An antibody Fv against a Flavobacteriales RelE/ParE family toxin

A leucine at the start of a helix was the most distinctive residue of this site, a hydrophobic side chain among largely charged neighbors. The target was a type II toxin-antitoxin system toxin of the RelE/ParE family, from Flavobacteriales, possibly a single domain of it.

Target sequence: MFEINILLRAELEVDEIAEYYESLSNGLGTKFFNEYQKYVDTLNTFPFFEEKYNIVRTLSLKKFPYTIHFTVDEINKIVTVYAVTSNYQNPNTTRIKL

Starting Fv: VH: QVQLQQSGPDVVRPGVSVKISCKGSGYDLTRGWLHWVKQSHAKSLEWIGVIHSRYEYIKYNQKFKGKAAITVDKSSSTAYLELARLTSEDSAIYYCASLWRPTEGFYWGQGTSVTVSS VL: DIVLTQSPATLSVTPGDSVSLSCRASQTFIIDLHWYQQKSHESPRLLIKYGSELVSGIPSRFSGSGSGTDFTLSINSVETEDFGMYFCQQMMISRQTFGAGTKLELK

Structure prediction before any mutation:
Amino acid sequence: MFEINILLRAELEVDEIAEYYESLSNGLGTKFFNEYQKYVDTLNTFPFFEEKYNIVRTLSLKKFPYTIHFTVDEINKIVTVYAVTSNYQNPNTTRIKL
Amino acid sequence: QVQLQQSGPDVVRPGVSVKISCKGSGYDLTRGWLHWVKQSHAKSLEWIGVIHSRYEYIKYNQKFKGKAAITVDKSSSTAYLELARLTSEDSAIYYCASLWRPTEGFYWGQGTSVTVSS
Amino acid sequence: DIVLTQSPATLSVTPGDSVSLSCRASQTFIIDLHWYQQKSHESPRLLIKYGSELVSGIPSRFSGSGSGTDFTLSINSVETEDFGMYFCQQMMISRQTFGAGTKLELK
């Protein structure tokens, strides 16, 4: 099992996204957060998604147009989530420099 | 101005429970991540737990499970920390601290001193 | 779990000195590290976020640097108001870790 470490900046990004969806419809922000959390939780047991740039891997949400950016330290069994970004943004602006 | 105002008893007897409050002004606690932190006599800081009431999300440091209970009253925008069955090891200053997106800041309450006196 | 080791435990200086405080993380190469100041009888005050971002309203004599496991808080030309405790913190939703602190005191 992997320990999940989420950077505070990524958590604040999630809050911003959830607040946006809540402003559109009551309860929609919570639905976003629940889907995000479900996908992050899957990284606990199987984080080996394809590396998309450098050592960074991505996992896209199904119901919302957002992508989780993370890395895997296999030796220490740690997953680090760096960002959650919109699928509609330019990849050059959403890719994380480590 | 955004502030976290804490209140609660100062000196308490062993074996009882206490409840510490943390109220936001200029700030809705239900829209952020509210943490509780213990500071003991050696100035060491220990994280107790976190709550986000809108998401119904709560997590505790395993060390404090069974000792601490975190709740929020949404109508008053007030968070609470309840400490059970107090011993001298519970004597400390307890802080609430909030992560608030618009300010990019960590707002700390002024702290609540708990002294367990036999 | 992550252990944050601060050094030195106490740093005795004269106003006008420049100083560096160290924080070392035990396990991870990428940490969201924050620096706090705490004066006697006060709650902690955030100085530096994300290792190097100076918080609005904090004097520019404070700066943060470092990455991976080694982080430094620097104070250029210490003023008498700067004496107190300095903590590093790694914060995540499911876990937070604090260093034990460095006391900055008058020599």

Every structure and change in binding here was computed, and none was measured at the bench. Numbering is sequential along each chain, and VH or VL marks the antibody's residues.

That leucine, target L8, initially lay against VH L99, VH F106 and VL M91. Farther along the helix, VH W33 hydrogen-bonded to target D15, while VH R31 and R54 formed salt bridges with target E19. VL R95 paired with target E3 on the preceding strand.

Candidate 1. Predicted affinity after VH W33V and VH L99R was greatly reduced, and the Fv could not be placed reliably. In CDR-H1, VH W33 had lain against target D15 and F33, and valine has neither its broad ring nor its hydrogen-bond donor. In CDR-H3, arginine put a charge where leucine had met target L8. Either could have done the damage, and the starting design was kept.

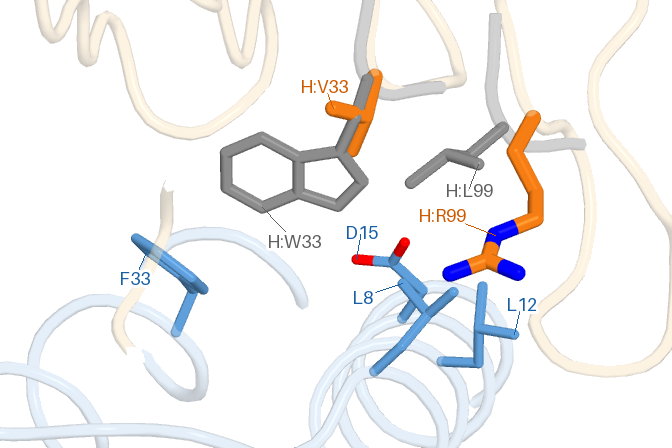
VH W33V and L99R laid onto the earlier pose near target L8, L12, D15 and F33, with old side chains gray, new ones orange and target residues blue. Here and below, any dashes link polar atoms that lie close in one sampled model; some don't hold up in repeat predictions, and the text doesn't count them.

Candidate 2. The pair VH L99K and VL F29W was predicted to underperform the starting design badly, again without a dependable pose. VL F29 had made no steady target contact, though a larger ring might have disturbed CDR-L1. Both this candidate and the last put a positive charge beside target L8, a plausible liability, but neither tested it alone.

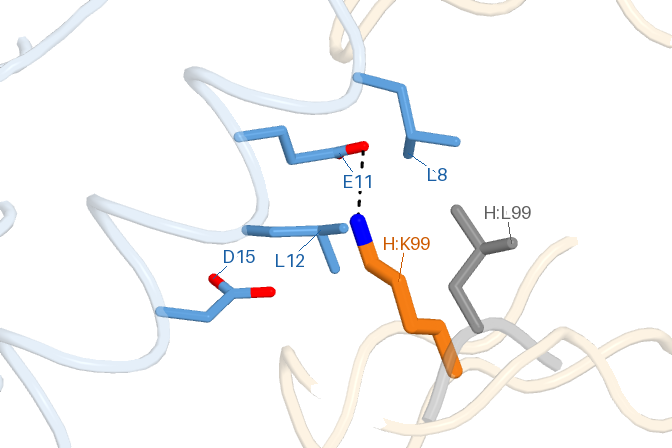
VH L99K with target L8, E11, L12 and D15.

Candidate 3. The computed effect of VH Y55A on binding was strongly unfavorable, leaving no trustworthy model of the complex. This CDR-H2 tyrosine had rested against target A18 and F33. Since the mutation came alone, I inferred that the ring supplied important hydrophobic contact that a methyl group could not replace. The tyrosine stayed.

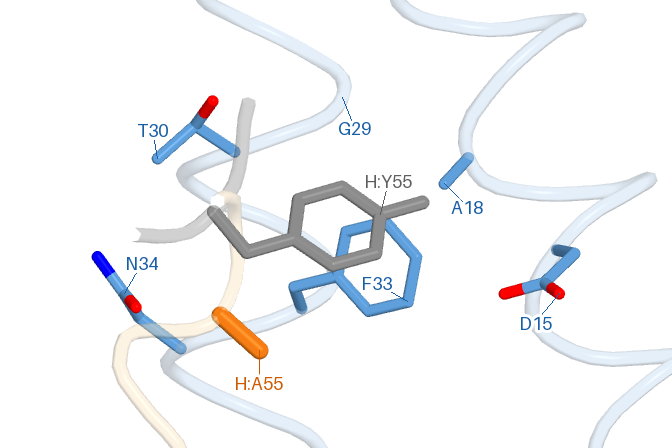
VH Y55A with target D15, A18, G29, T30, F33 and N34.

Candidate 4. The Fv was changed by VH L99I and VH R101H, and predicted binding was enhanced. Isoleucine kept the contact with target L8 and added target L12. The arginine had only grazed target L12 and E16, whereas histidine settled against both and against target D15. VL E53 also gained a salt bridge to target R9. CDR-H3 seemed to fit the helix more closely, though the credit could not be divided. This became the best design so far.

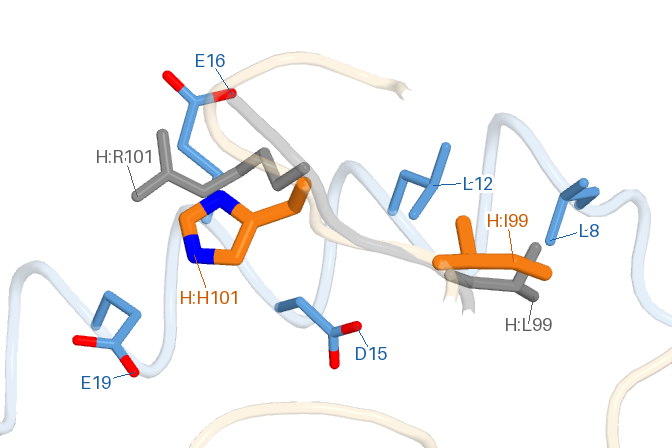
VH L99I and R101H with target L8, L12, D15, E16 and E19.

Candidate 5. Following VL I30Y and VL M92D, the complex was predicted to be less stable. Tyrosine kept the contacts with target L7 and Y82, adding hydrogen bonds to target R9 and, through backbone, Y82. Aspartate stayed against target N5 and I6 and bonded to the I6 backbone. These gains did not explain the decline, although desolvating a carboxylate near an acidic surface may have been costly. Neither mutation was kept.

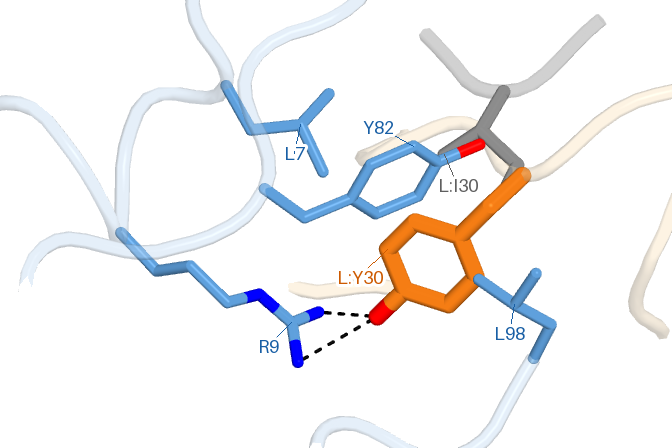
VL I30Y with target L7, R9, Y82 and L98.

Candidate 6. Together, VH R54E and VL D32W greatly weakened predicted binding, and no reliable pose emerged. VH R54 had formed a salt bridge with target E19, which glutamate would be expected to repel. VL D32 had sat against target L7 and L8 and hydrogen-bonded to the L8 backbone, a role a bulky indole seemed unlikely to fill. Their effects could not be separated, and both were dropped.

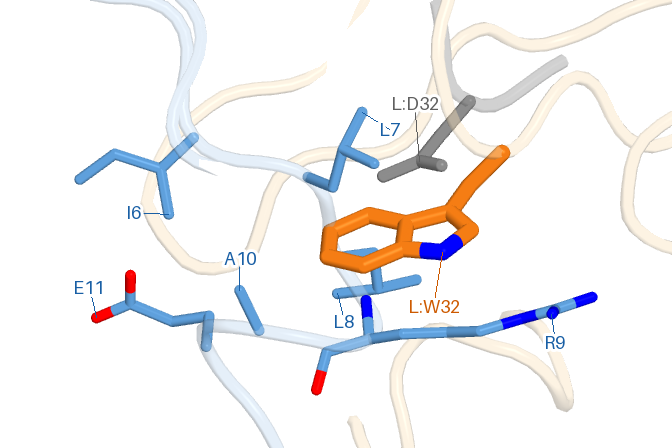
VL D32W laid onto the earlier pose beside target residues I6 through E11.

Candidate 7. Predicted affinity after VL Y50E was reduced. The CDR-L2 tyrosine had covered target L8 and R9. Glutamate might have paired with that arginine, but it made no steady contact, and the salt bridge from VL E53 to target R9 disappeared too. New backbone hydrogen bonds from VL D1 to target E3 and VL I93 to target E11 evidently did not compensate.

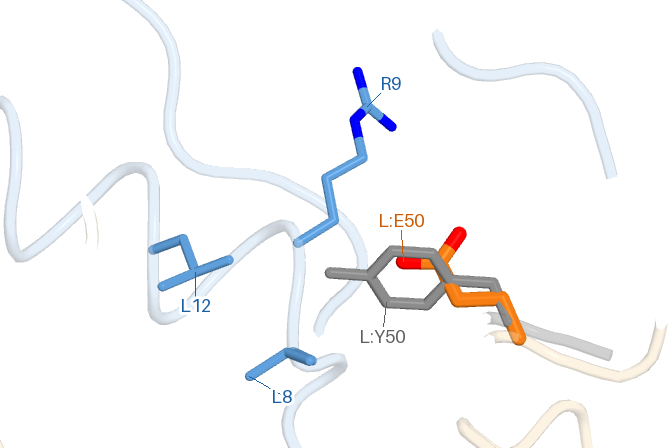
VL Y50E with target L8, R9 and L12.

Candidate 8. VL Y50H was predicted to underperform the best design so far. Histidine only brushed target L8 and no longer engaged target R9. Again VL I93 gained its backbone bond and VL E53 lost its salt bridge. Both replacements suggested that this position needed a ring large enough to span the leucine and the arginine, so tyrosine remained.

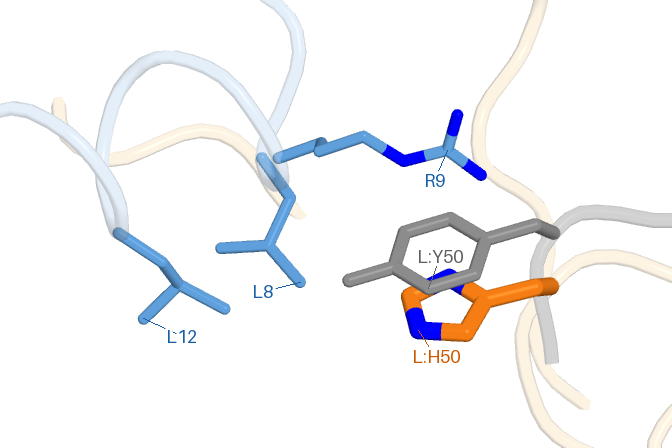
VL Y50H with target L8, R9 and L12.

Candidate 9. The computed effect of VL M91P on binding was favorable. Like methionine, the proline contacted target L8, while VL I93 moved onto that leucine and VH F106 left it. Proline restricts the backbone, so it may have held CDR-L3 in a shape that suited this contact. It was carried forward in the best design so far.

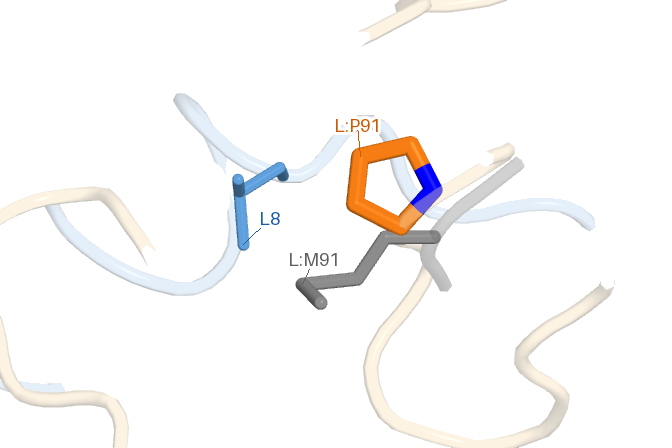
VL M91P with target L8.

Candidate 10. The Fv was changed by VL I30V, with essentially no net effect on predicted binding. By now the isoleucine made only glancing contact with target L7 and Y82, and the shorter valine made no steady contact. There was apparently little to lose at this edge of the interface, and isoleucine was retained.

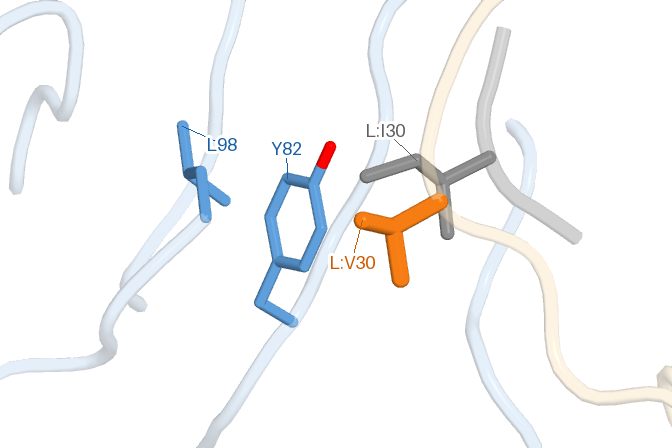
VL I30V with target Y82 and L98.

Candidate 11. Following VH W100L and VL M92Q, the modelled complex was far less stable. Glutamine stayed against target I6 and hydrogen-bonded to target N5. The tryptophan had only skimmed target L12, and leucine made no steady contact. However, VH H101 lost target L12 and D15, VH W33 no longer lay against target D15, and VH P102 moved onto target L12. I suspected that the tryptophan had supported the shape of CDR-H3. The pair was discarded.

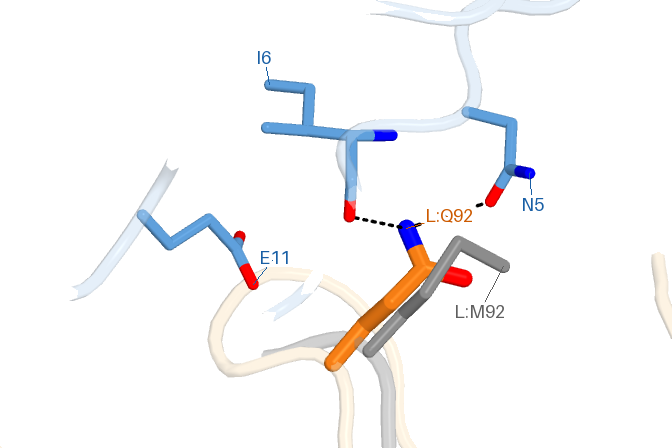
VL M92Q with target N5, I6 and E11.

Candidate 12. Together, VH R54L and VL R95K improved predicted binding. Leucine gave up the salt bridge to target E19 and lay against target E22, keeping the backbone hydrogen bond to target T30. VH H101 gained a hydrogen bond to target E19, perhaps making up for the lost bridge. Lysine preserved the salt bridge to target E3 and the bonds to target N5 and the I4 backbone, while its close contact shifted from E3 to N5. Neither mutation was tested alone, and both entered the best design so far.

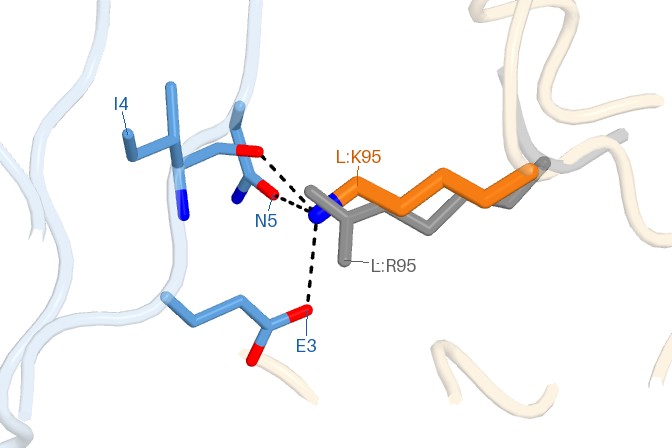
VL R95K with target E3, I4 and N5.

Candidate 13. Predicted affinity after VL I30Y and VL M92Q was about unchanged. Tyrosine reached target Y82 where isoleucine now had no steady partner, and glutamine added hydrogen bonds to target N5 and the I6 backbone. VL D1 gained a backbone bond to target E3 but brought a like charge close to it. Neither mutation was kept, but their tolerance here cast more suspicion on VL M92D in candidate 5 and VH W100L in candidate 11.

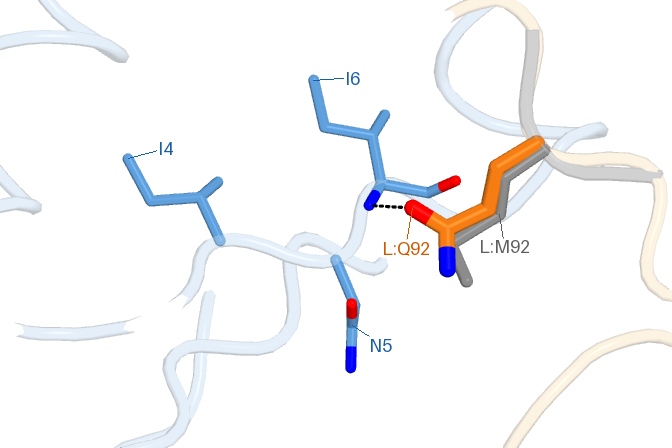
VL M92Q with target I4, N5 and I6.

Candidate 14. The pair VH H101R and VL L54S roughly matched the best design so far in predicted binding. Arginine exchanged the histidine's contacts with target L12, D15 and E16, and its hydrogen bond to target E19, for a salt bridge to E19. That appeared to be an even trade. VL position 54 had no steady target contact before or after, and neither mutation was adopted.

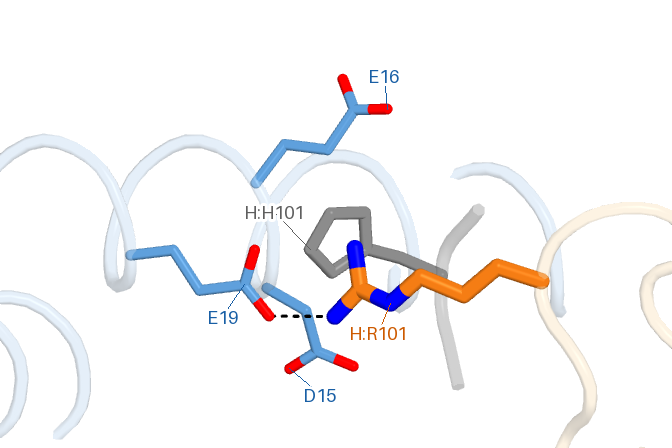
VH H101R with target D15, E16 and E19, the old binder laid onto the new pose.

Candidate 15. The computed effect of VH H101R with VL I30Y was essentially neutral. Arginine again traded the histidine's contacts for a salt bridge to target E19, while tyrosine reached target Y82 and L98 to no evident benefit. With arginine twice tolerated, VH L99I looked the likelier source of the gain in candidate 4, although the surrounding residues had since changed. The pair was left out.

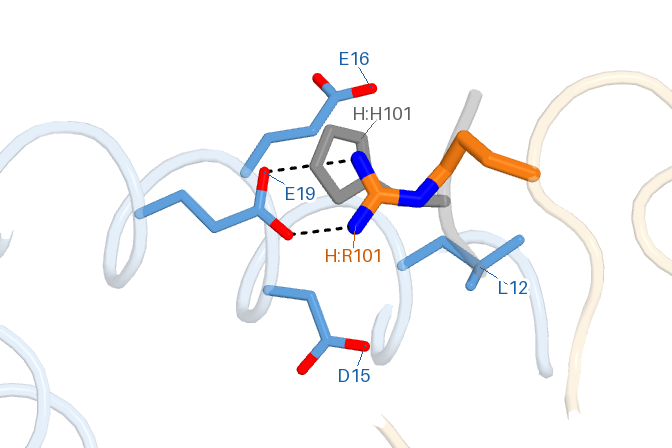
VH H101R with target L12, D15, E16 and E19.

The overall best was candidate 12, carrying VH R54L, L99I and R101H with VL M91P and R95K. It was predicted to bind far better than the starting design, and its interface was modelled with confidence.

Final Fv: VH: QVQLQQSGPDVVRPGVSVKISCKGSGYDLTRGWLHWVKQSHAKSLEWIGVIHSLYEYIKYNQKFKGKAAITVDKSSSTAYLELARLTSEDSAIYYCASIWHPTEGFYWGQGTSVTVSS VL: DIVLTQSPATLSVTPGDSVSLSCRASQTFIIDLHWYQQKSHESPRLLIKYGSELVSGIPSRFSGSGSGTDFTLSINSVETEDFGMYFCQQPMISKQTFGAGTKLELK

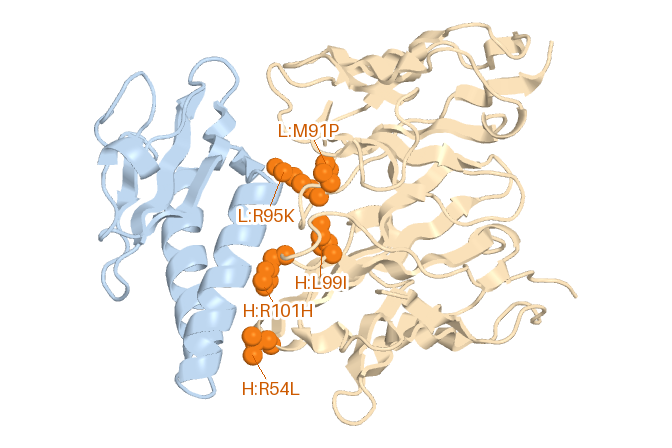
The final complex, with the target pale blue, the binder pale orange and side chains that differ from the start as orange spheres.

The predictions favored a hydrophobic enclosure for target L8, built from isoleucine at VH 99, proline at VL 91 and isoleucine at VL 93. They most clearly favored tyrosines at VL 50, across target L8 and R9, and at VH 55, against target D15, A18 and F33. Shrinking either ring was the clearest thing to avoid.

Around that core, the favored design offered VH W33 to target D15, VH R31 to target E19, VL D32 to the target L8 backbone and lysine at VL 95 to target E3. Leucine served at VH 54, either histidine or arginine suited VH 101, and VL 30 tolerated several sizes. On the weaker evidence of paired mutations, the predictions argued against positive charge at VH 99, acids at VH 54 or VL 92, bulk at VL 32, and loss of the tryptophans at VH 33 and 100. Extra hydrogen bonds at the rim were no guarantee of stronger predicted binding.